Designing a minibinder against a DUF4911 domain-containing protein

How does a small protein cover a surface where oily and charged groups lie side by side? This largely helical site on a DUF4911 domain-containing protein from Synergistaceae mixes aromatic rings and aliphatic side chains with acidic residues. Hiding nonpolar surface from water is generally favorable, but hiding a charge is costly unless it finds a partner.

Target sequence: MKPEIAALHFTVPHKDIYYISWIIDAAEGIGFLQTDDAKAGKITIFSPNEQQRYLFELLAALRAEGVDIEEDKETEADERDNERQI

Starting minibinder, 63 residues: NNLYMTKKEFAKESRKIIREAKRKGDIDPAVKFLYTKLKINAGPEPPVTERLVRRLIEIIIRQ

Folding the sequences together gives this model.
Amino acid sequence: MKPEIAALHFTVPHKDIYYISWIIDAAEGIGFLQTDDAKAGKITIFSPNEQQRYLFELLAALRAEGVDIEEDKETEADERDNERQI
Amino acid sequence: NNLYMTKKEFAKESRKIIREAKRKGDIDPAVKFLYTKLKINAGPEPPVTERLVRRLIEIIIRQ
């Protein structure tokens, strides 16, 4: 069994991207955060599978303090702005 | 003003102080450092409390 890295997608408030990114960097080895769309609050966190439990514990602590962190599933995008154009 | 840090500086110093906290069995210096720096860099409405930072460090040291 080999370690794998998960690409986990989230939407967070734009103002909170910096805190989350800094916390991820302070937690050596948990992963790294890529900002996909800063204005829309879209981020990806790449985390080794063995570190995911700690990552989700950090995210849960942030959520408990009121940070609006939504995990994105790929299928949610199918019903976005294209359907509301008209 | 010497209160601001870059992200790279913050990561480097945070990792160092967290390692020291693990060796010493005392996380209070790390909690104070991270809380102070995250609060300063967040501007007027940080979601950050000392309680949150302590919880985060307790998670991090268990890695």
């Amino acid at each position: 069994m080999k370690p794998e890295i998960a690409a986990l997608h989230f939407t967070v408030p734009h103002k909170d991207i910096y805190y989350i990114s800094w916390i991820i960097d302070a937690a050596e080895g948990i992963g790294f955060l890529q900002t996909d769309d800063a204005k829309a609050g879209k981020i990806t966190i790449f985390s080794p599978n063995e570190q995911q439990r700690y990552l989700f514990e950090l995210l849960a602590a942030l959520r408990a303090e009121g940070v609006d962190i939504e995990e994105d599933k790929e299928t949610e995008a199918d019903e976005r702005d294209n359907e509301r154009q008209i | 003003n010497n209160l601001y840090m870059t992200k790279k500086e913050f990561a480097k110093e945070s990792r160092k102080i967290i390692r020291e906290a693990k060796r010493k069995g005392d996380i209070d210096p790390a909690v104070k450092f991270l809380y102070t720096k995250l609060k300063i860099n967040a501007g007027p409405e940080p979601p950050v409390t000392e309680r949150l930072v302590r919880r985060l460090i307790e998670i991090i040291i268990r890695q």

All structures and binding outcomes described here are computed, with none measured in an experiment. Each variant is made from, and compared with, the current lead, meaning the best design up to that point. Mutations always refer to the binder.

What happens when R55K swaps one positive side chain for another in helix 3?

Prediction: The variant ranks higher and becomes the current lead. R55 only grazes target E57 and A61, while K55 grazes target E65. Nearby, binder L56 gains packing against target L62, and binder L52 loses it against target A61. The benefit may come from this rearrangement, since lysine itself makes little contact.

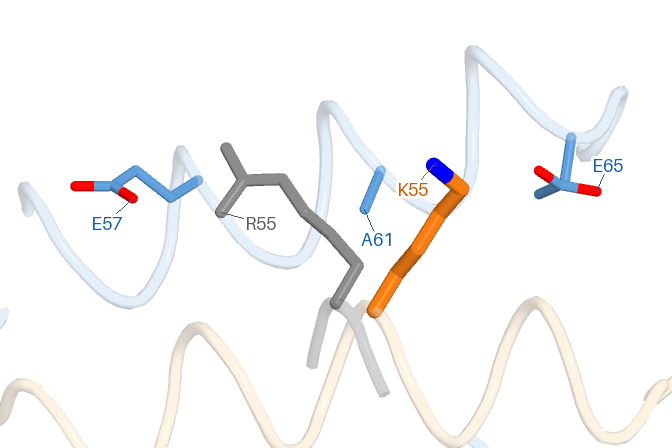
R55K beside target E57, A61 and E65, with the old side chain in gray, the new one in orange and target residues in blue. Dashes in these pictures mark polar contacts in a single prediction; some don't hold up in repeat predictions, and the text doesn't count them.

How does S14Y, which replaces a small side chain with an aromatic one in helix 1, affect the design?

Prediction: Predicted affinity falls sharply. Both serine and tyrosine rest against target A26. Despite some new packing elsewhere, binder R15 loses its hydrogen bond to the backbone of target D25, and binder K7 and A11 lose packing with target S21 and D25, respectively. The ring probably needs more room than this spot offers.

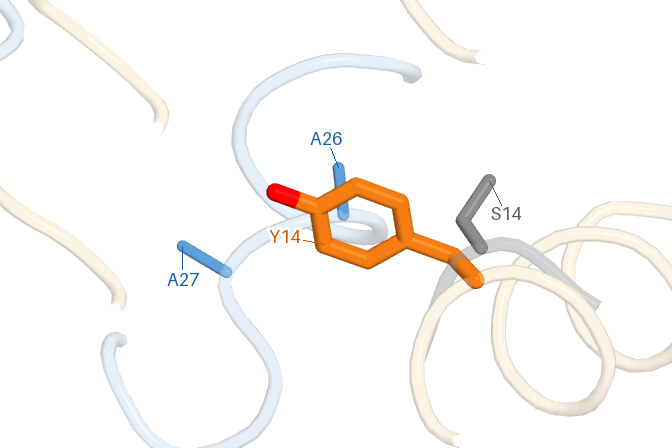
S14Y with target A26 and A27.

Does it matter where a side chain branches, as with L56I in helix 3?

Prediction: The mutation is computed to be favorable and joins R55K in the current lead. Leucine touches target I23, L58 and L62, whereas isoleucine keeps only I23. Binder F10 now meets target A26, and binder A42 meets target Y19 and W22, though other contacts disappear, including the hydrogen bond from binder K7 to target S21. Isoleucine may let the binder as a whole settle better.

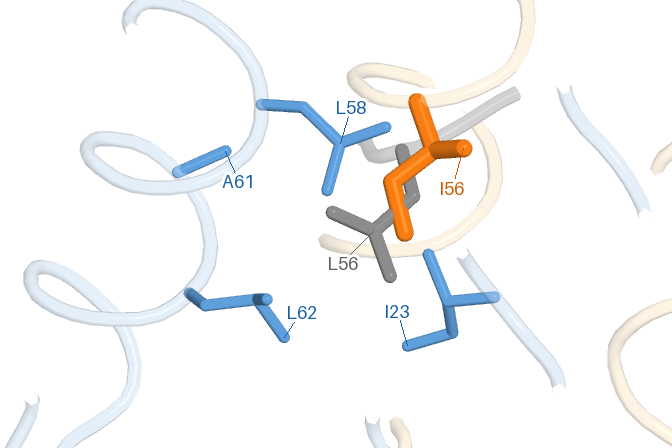
L56I with target I23, L58, A61 and L62.

What does F10Y do by adding a hydroxyl to a ring in helix 1?

Prediction: It is expected to reduce affinity greatly. Phenylalanine lies against target W22 and A26, but tyrosine retains only W22. Binder A42 also loses target Y19 and W22, although binder K7 regains its hydrogen bond to target S21. A polar tip may be hard to accommodate among these nonpolar groups.

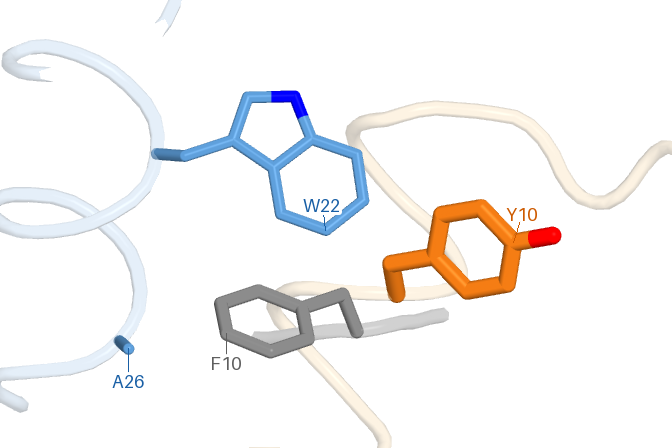
F10Y with target W22 and A26.

What follows from N41V+Q63M, which replaces amides with nonpolar side chains in helix 2 and at the C terminus?

Prediction: Predicted affinity rises, and both mutations enter the current lead. N41 contacts only target W22, while V41 also reaches Y18 and Y19. Q63 forms hydrogen bonds with target Q51 and the backbone of E28; M63 gives these up, keeps target Y54 and adds A27 and I30. Broader nonpolar packing plausibly outweighs the lost bonds, but this variant cannot divide the credit.

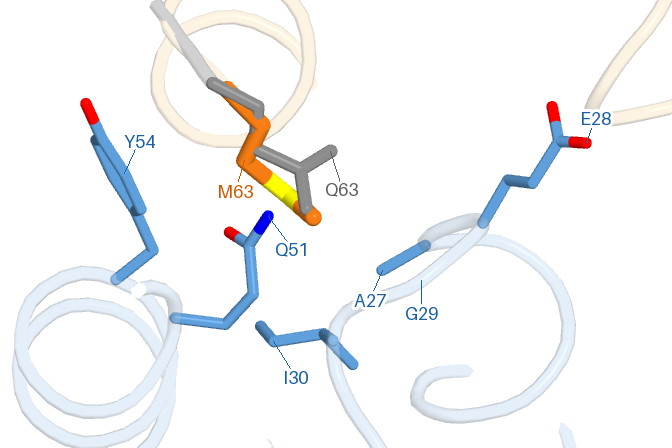
Q63M with target A27, E28, G29, I30, Q51 and Y54.

How does V41Q fare, placing a longer amide at that helix 2 position?

Prediction: This variant ranks lower. Glutamine keeps target W22 but loses Y18 and Y19, much like the original asparagine. Because only one residue changes, the comparison suggests that valine itself contributes, probably by fitting compactly against the aromatic cluster.

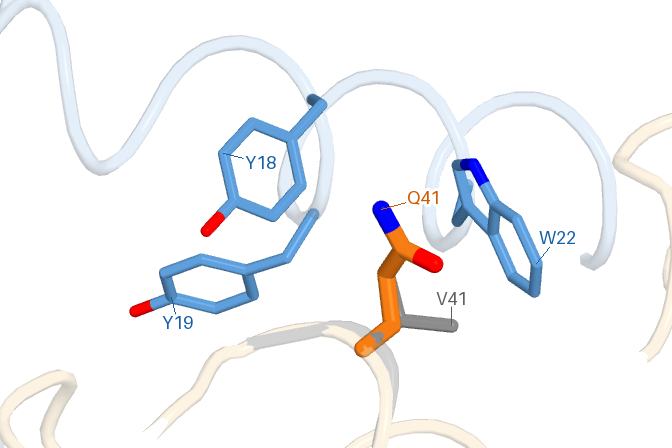
V41Q with target Y18, Y19 and W22.

What about V41M+R62K, with methionine in helix 2 and lysine in helix 3?

Prediction: The pair is computed to be unfavorable. M41 touches target Y18 and W22 but misses Y19. K62 preserves arginine's salt bridge to target E57 and its backbone hydrogen bond to target Y54, and adds packing against that ring. The missing Y19 contact makes position 41 the likelier cause, though neither mutation is tested alone.

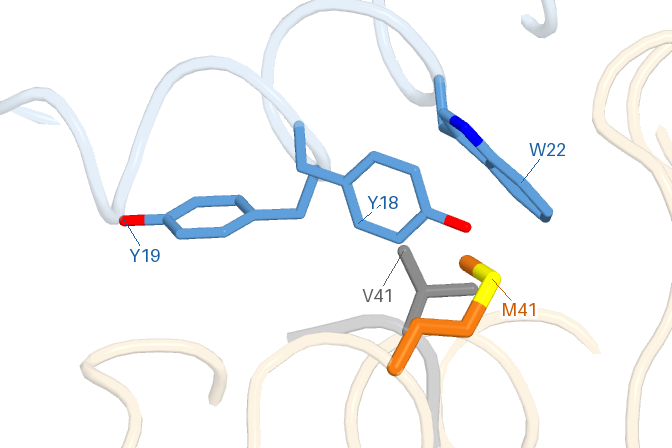
V41M with target Y18, Y19 and W22.

How does the design respond to L34Q+I56V, which makes helix 2 more polar and shortens a side chain in helix 3?

Prediction: It ranks far lower. Leucine and glutamine at position 34 both just brush target A26, and V56 still meets target I23. Binder K7 loses packing with target S21, but the contacts hardly explain so large a drop. Poorer packing within the binder is one possibility.

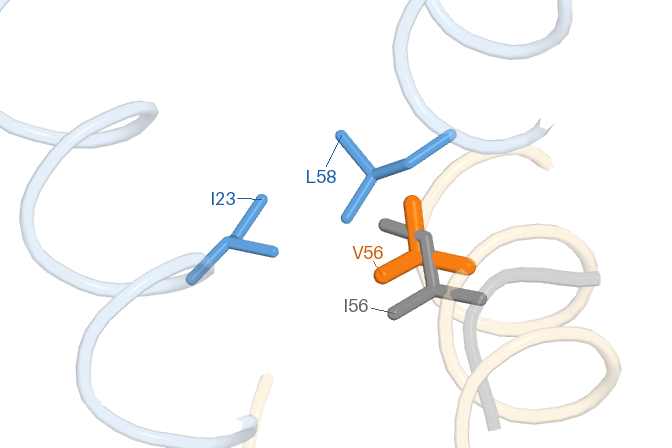
I56V with target I23 and L58.

What is the effect of V48S, in the loop before helix 3?

Prediction: Serine is expected to reduce affinity. It contacts target Y19 as valine does, yet binder V41 loses that ring while binder L38 picks it up, and the hydrogen bond from binder T49 to target E65 disappears. Valine's nonpolar bulk may help position the loop and its neighbors.

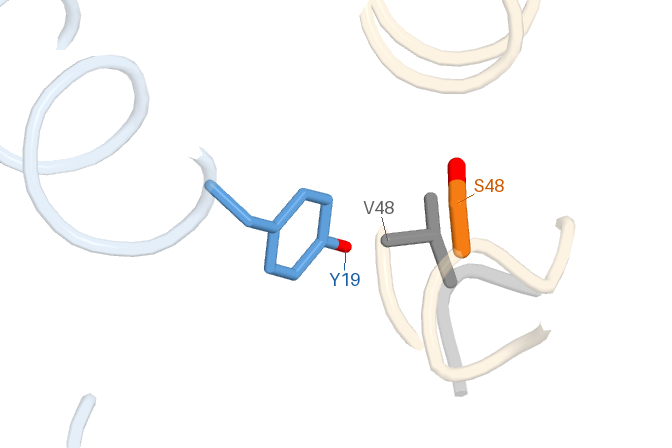
V48S with target Y19.

Where does R19K, which keeps a positive charge in helix 1, leave the design?

Prediction: The ranking is about the same, and the current lead stays. R19 forms a salt bridge with target E28, whereas lysine finds no lasting partner. That bridge may be worth little, as often happens when water competes for both charges.

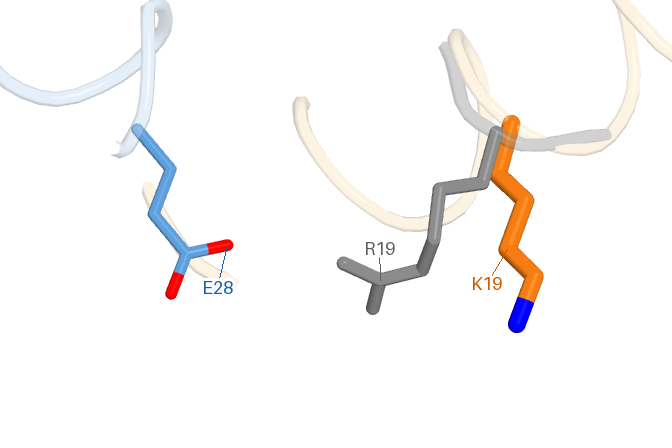
R19K with target E28.

What comes of M63Y, which puts an aromatic ring at the C terminus?

Prediction: There is a large fall in predicted affinity. Tyrosine keeps target Y54 but loses methionine's contacts with target A27 and I30. The backbone hydrogen bond from binder R62 to target Y54 goes too. A flexible chain seems to fit where a rigid ring cannot.

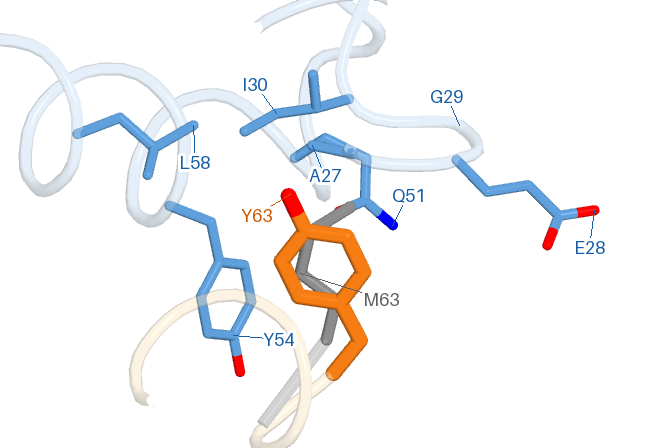
M63Y with target A27, E28, G29, I30, Q51, Y54 and L58.

What happens when R62Q removes a charge from the end of helix 3?

Prediction: Predicted affinity is essentially unchanged, so the current lead keeps arginine. Glutamine gives up the salt bridge to target E57 while preserving the backbone hydrogen bond to target Y54. This charge pair appears to be dispensable.

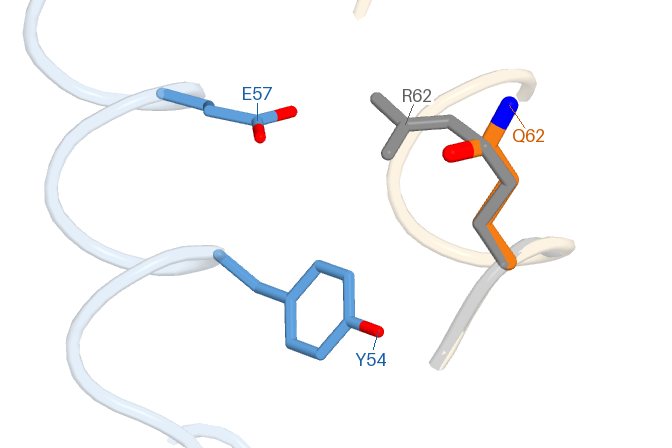
R62Q with target Y54 and E57.

How does L34F+L52I perform, reshaping nonpolar side chains in helices 2 and 3?

Prediction: The combination is computed to be strongly unfavorable. F34 makes fuller contact with target A26 than leucine does, and I52 retains target A61, L62 and E65. Binder T49 loses its hydrogen bond to target E65. The new shapes may strain the binder's packing, but the contacts do not show which mutation is responsible.

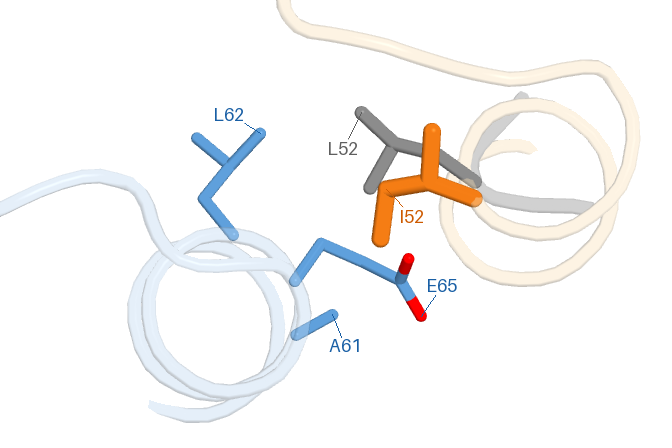
L52I with target A61, L62 and E65.

What does R19L do by trading a charge for a hydrocarbon side chain in helix 1?

Prediction: The variant ranks roughly level with the current lead and is not carried forward. Leucine loses the salt bridge to target E28 and makes no persistent contact in its place. Together with R19K, this suggests that position 19 adds little to the interface.

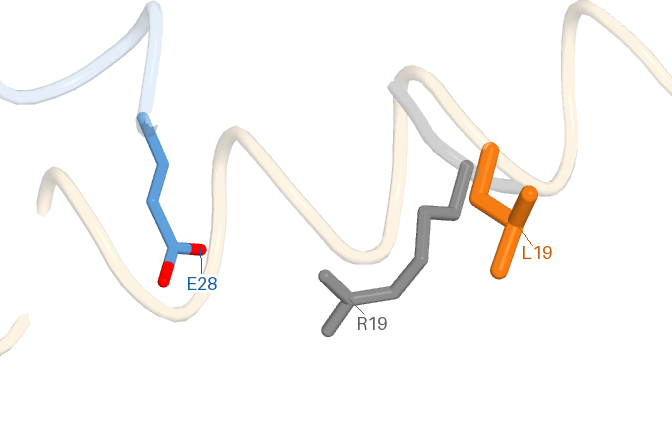
R19L with target E28.

What results from S14V+R15F, which makes adjacent helix 1 positions nonpolar?

Prediction: These mutations are expected to reduce affinity substantially. V14 sits against target A26 as serine does. F15 loses arginine's hydrogen bond to the backbone of target D25 and only skims E28, where arginine packs. Binder K7 and P47 also lose packing with target S21 and E65, respectively. Crowding at position 14, the loss of a donor at 15, or both could be responsible.

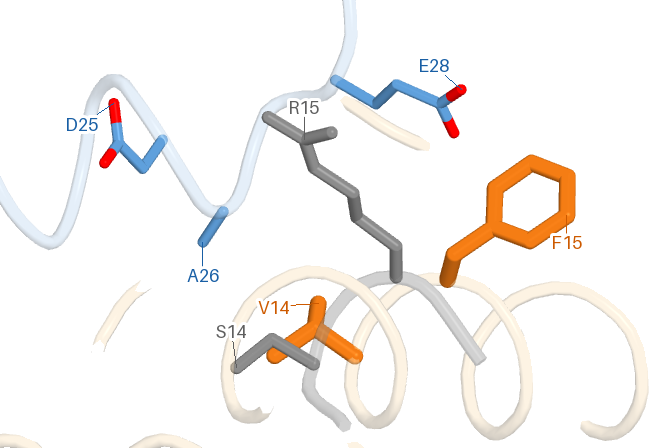
S14V+R15F with target D25, A26 and E28.

How does K7N, a shorter and neutral side chain in helix 1, compare?

Prediction: It ranks far lower than the current lead. Lysine forms a salt bridge with target D25, donates a hydrogen bond to S21, and lies along both residues and W22. Asparagine keeps only packing with W22 and makes a hydrogen bond to D25, while binder P47 loses target E65. Lysine's reach and charge probably both matter.

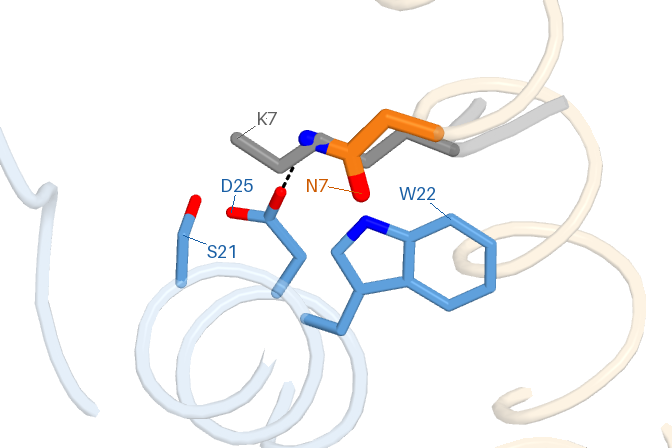
K7N with target S21, W22 and D25.

The best design overall carries N41V+R55K+L56I+Q63M. It ranks far higher than the starting design, and its interface is predicted with confidence.

Final sequence: NNLYMTKKEFAKESRKIIREAKRKGDIDPAVKFLYTKLKIVAGPEPPVTERLVRKIIEIIIRM

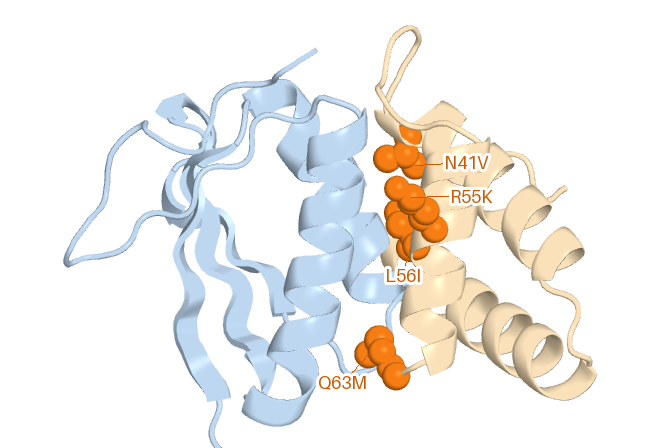
The whole final complex, with the target in pale blue, the binder in pale orange and side chains that differ from the start as orange spheres.

What, then, does this target want from a binder? The predictions favor nonpolar side chains of closely matched shape: F10 against target W22 and A26, compact V41 against target Y18, Y19 and W22, V48 on target Y19, I56 on target I23, and flexible M63 across target A27, I30 and Y54. Binder L52, I59 and I60 extend this modelled surface, although their separate contributions are untested.

Among polar positions, the predictions most clearly favor a long, positive side chain at binder position 7, beside target S21 and D25, and they prefer lysine to arginine at 55. They also support keeping small S14 against target A26 and, less certainly, R15 bonded to the target backbone. The salt bridges made by binder R19 and R62 can each be lost at little computed cost.

The changes to avoid are tyrosine at binder positions 10, 14 or 63, glutamine at 41, serine at 48 and asparagine at 7. Binder L34 also deserves caution: it scarcely meets the target, yet both paired variants that replace it rank far lower.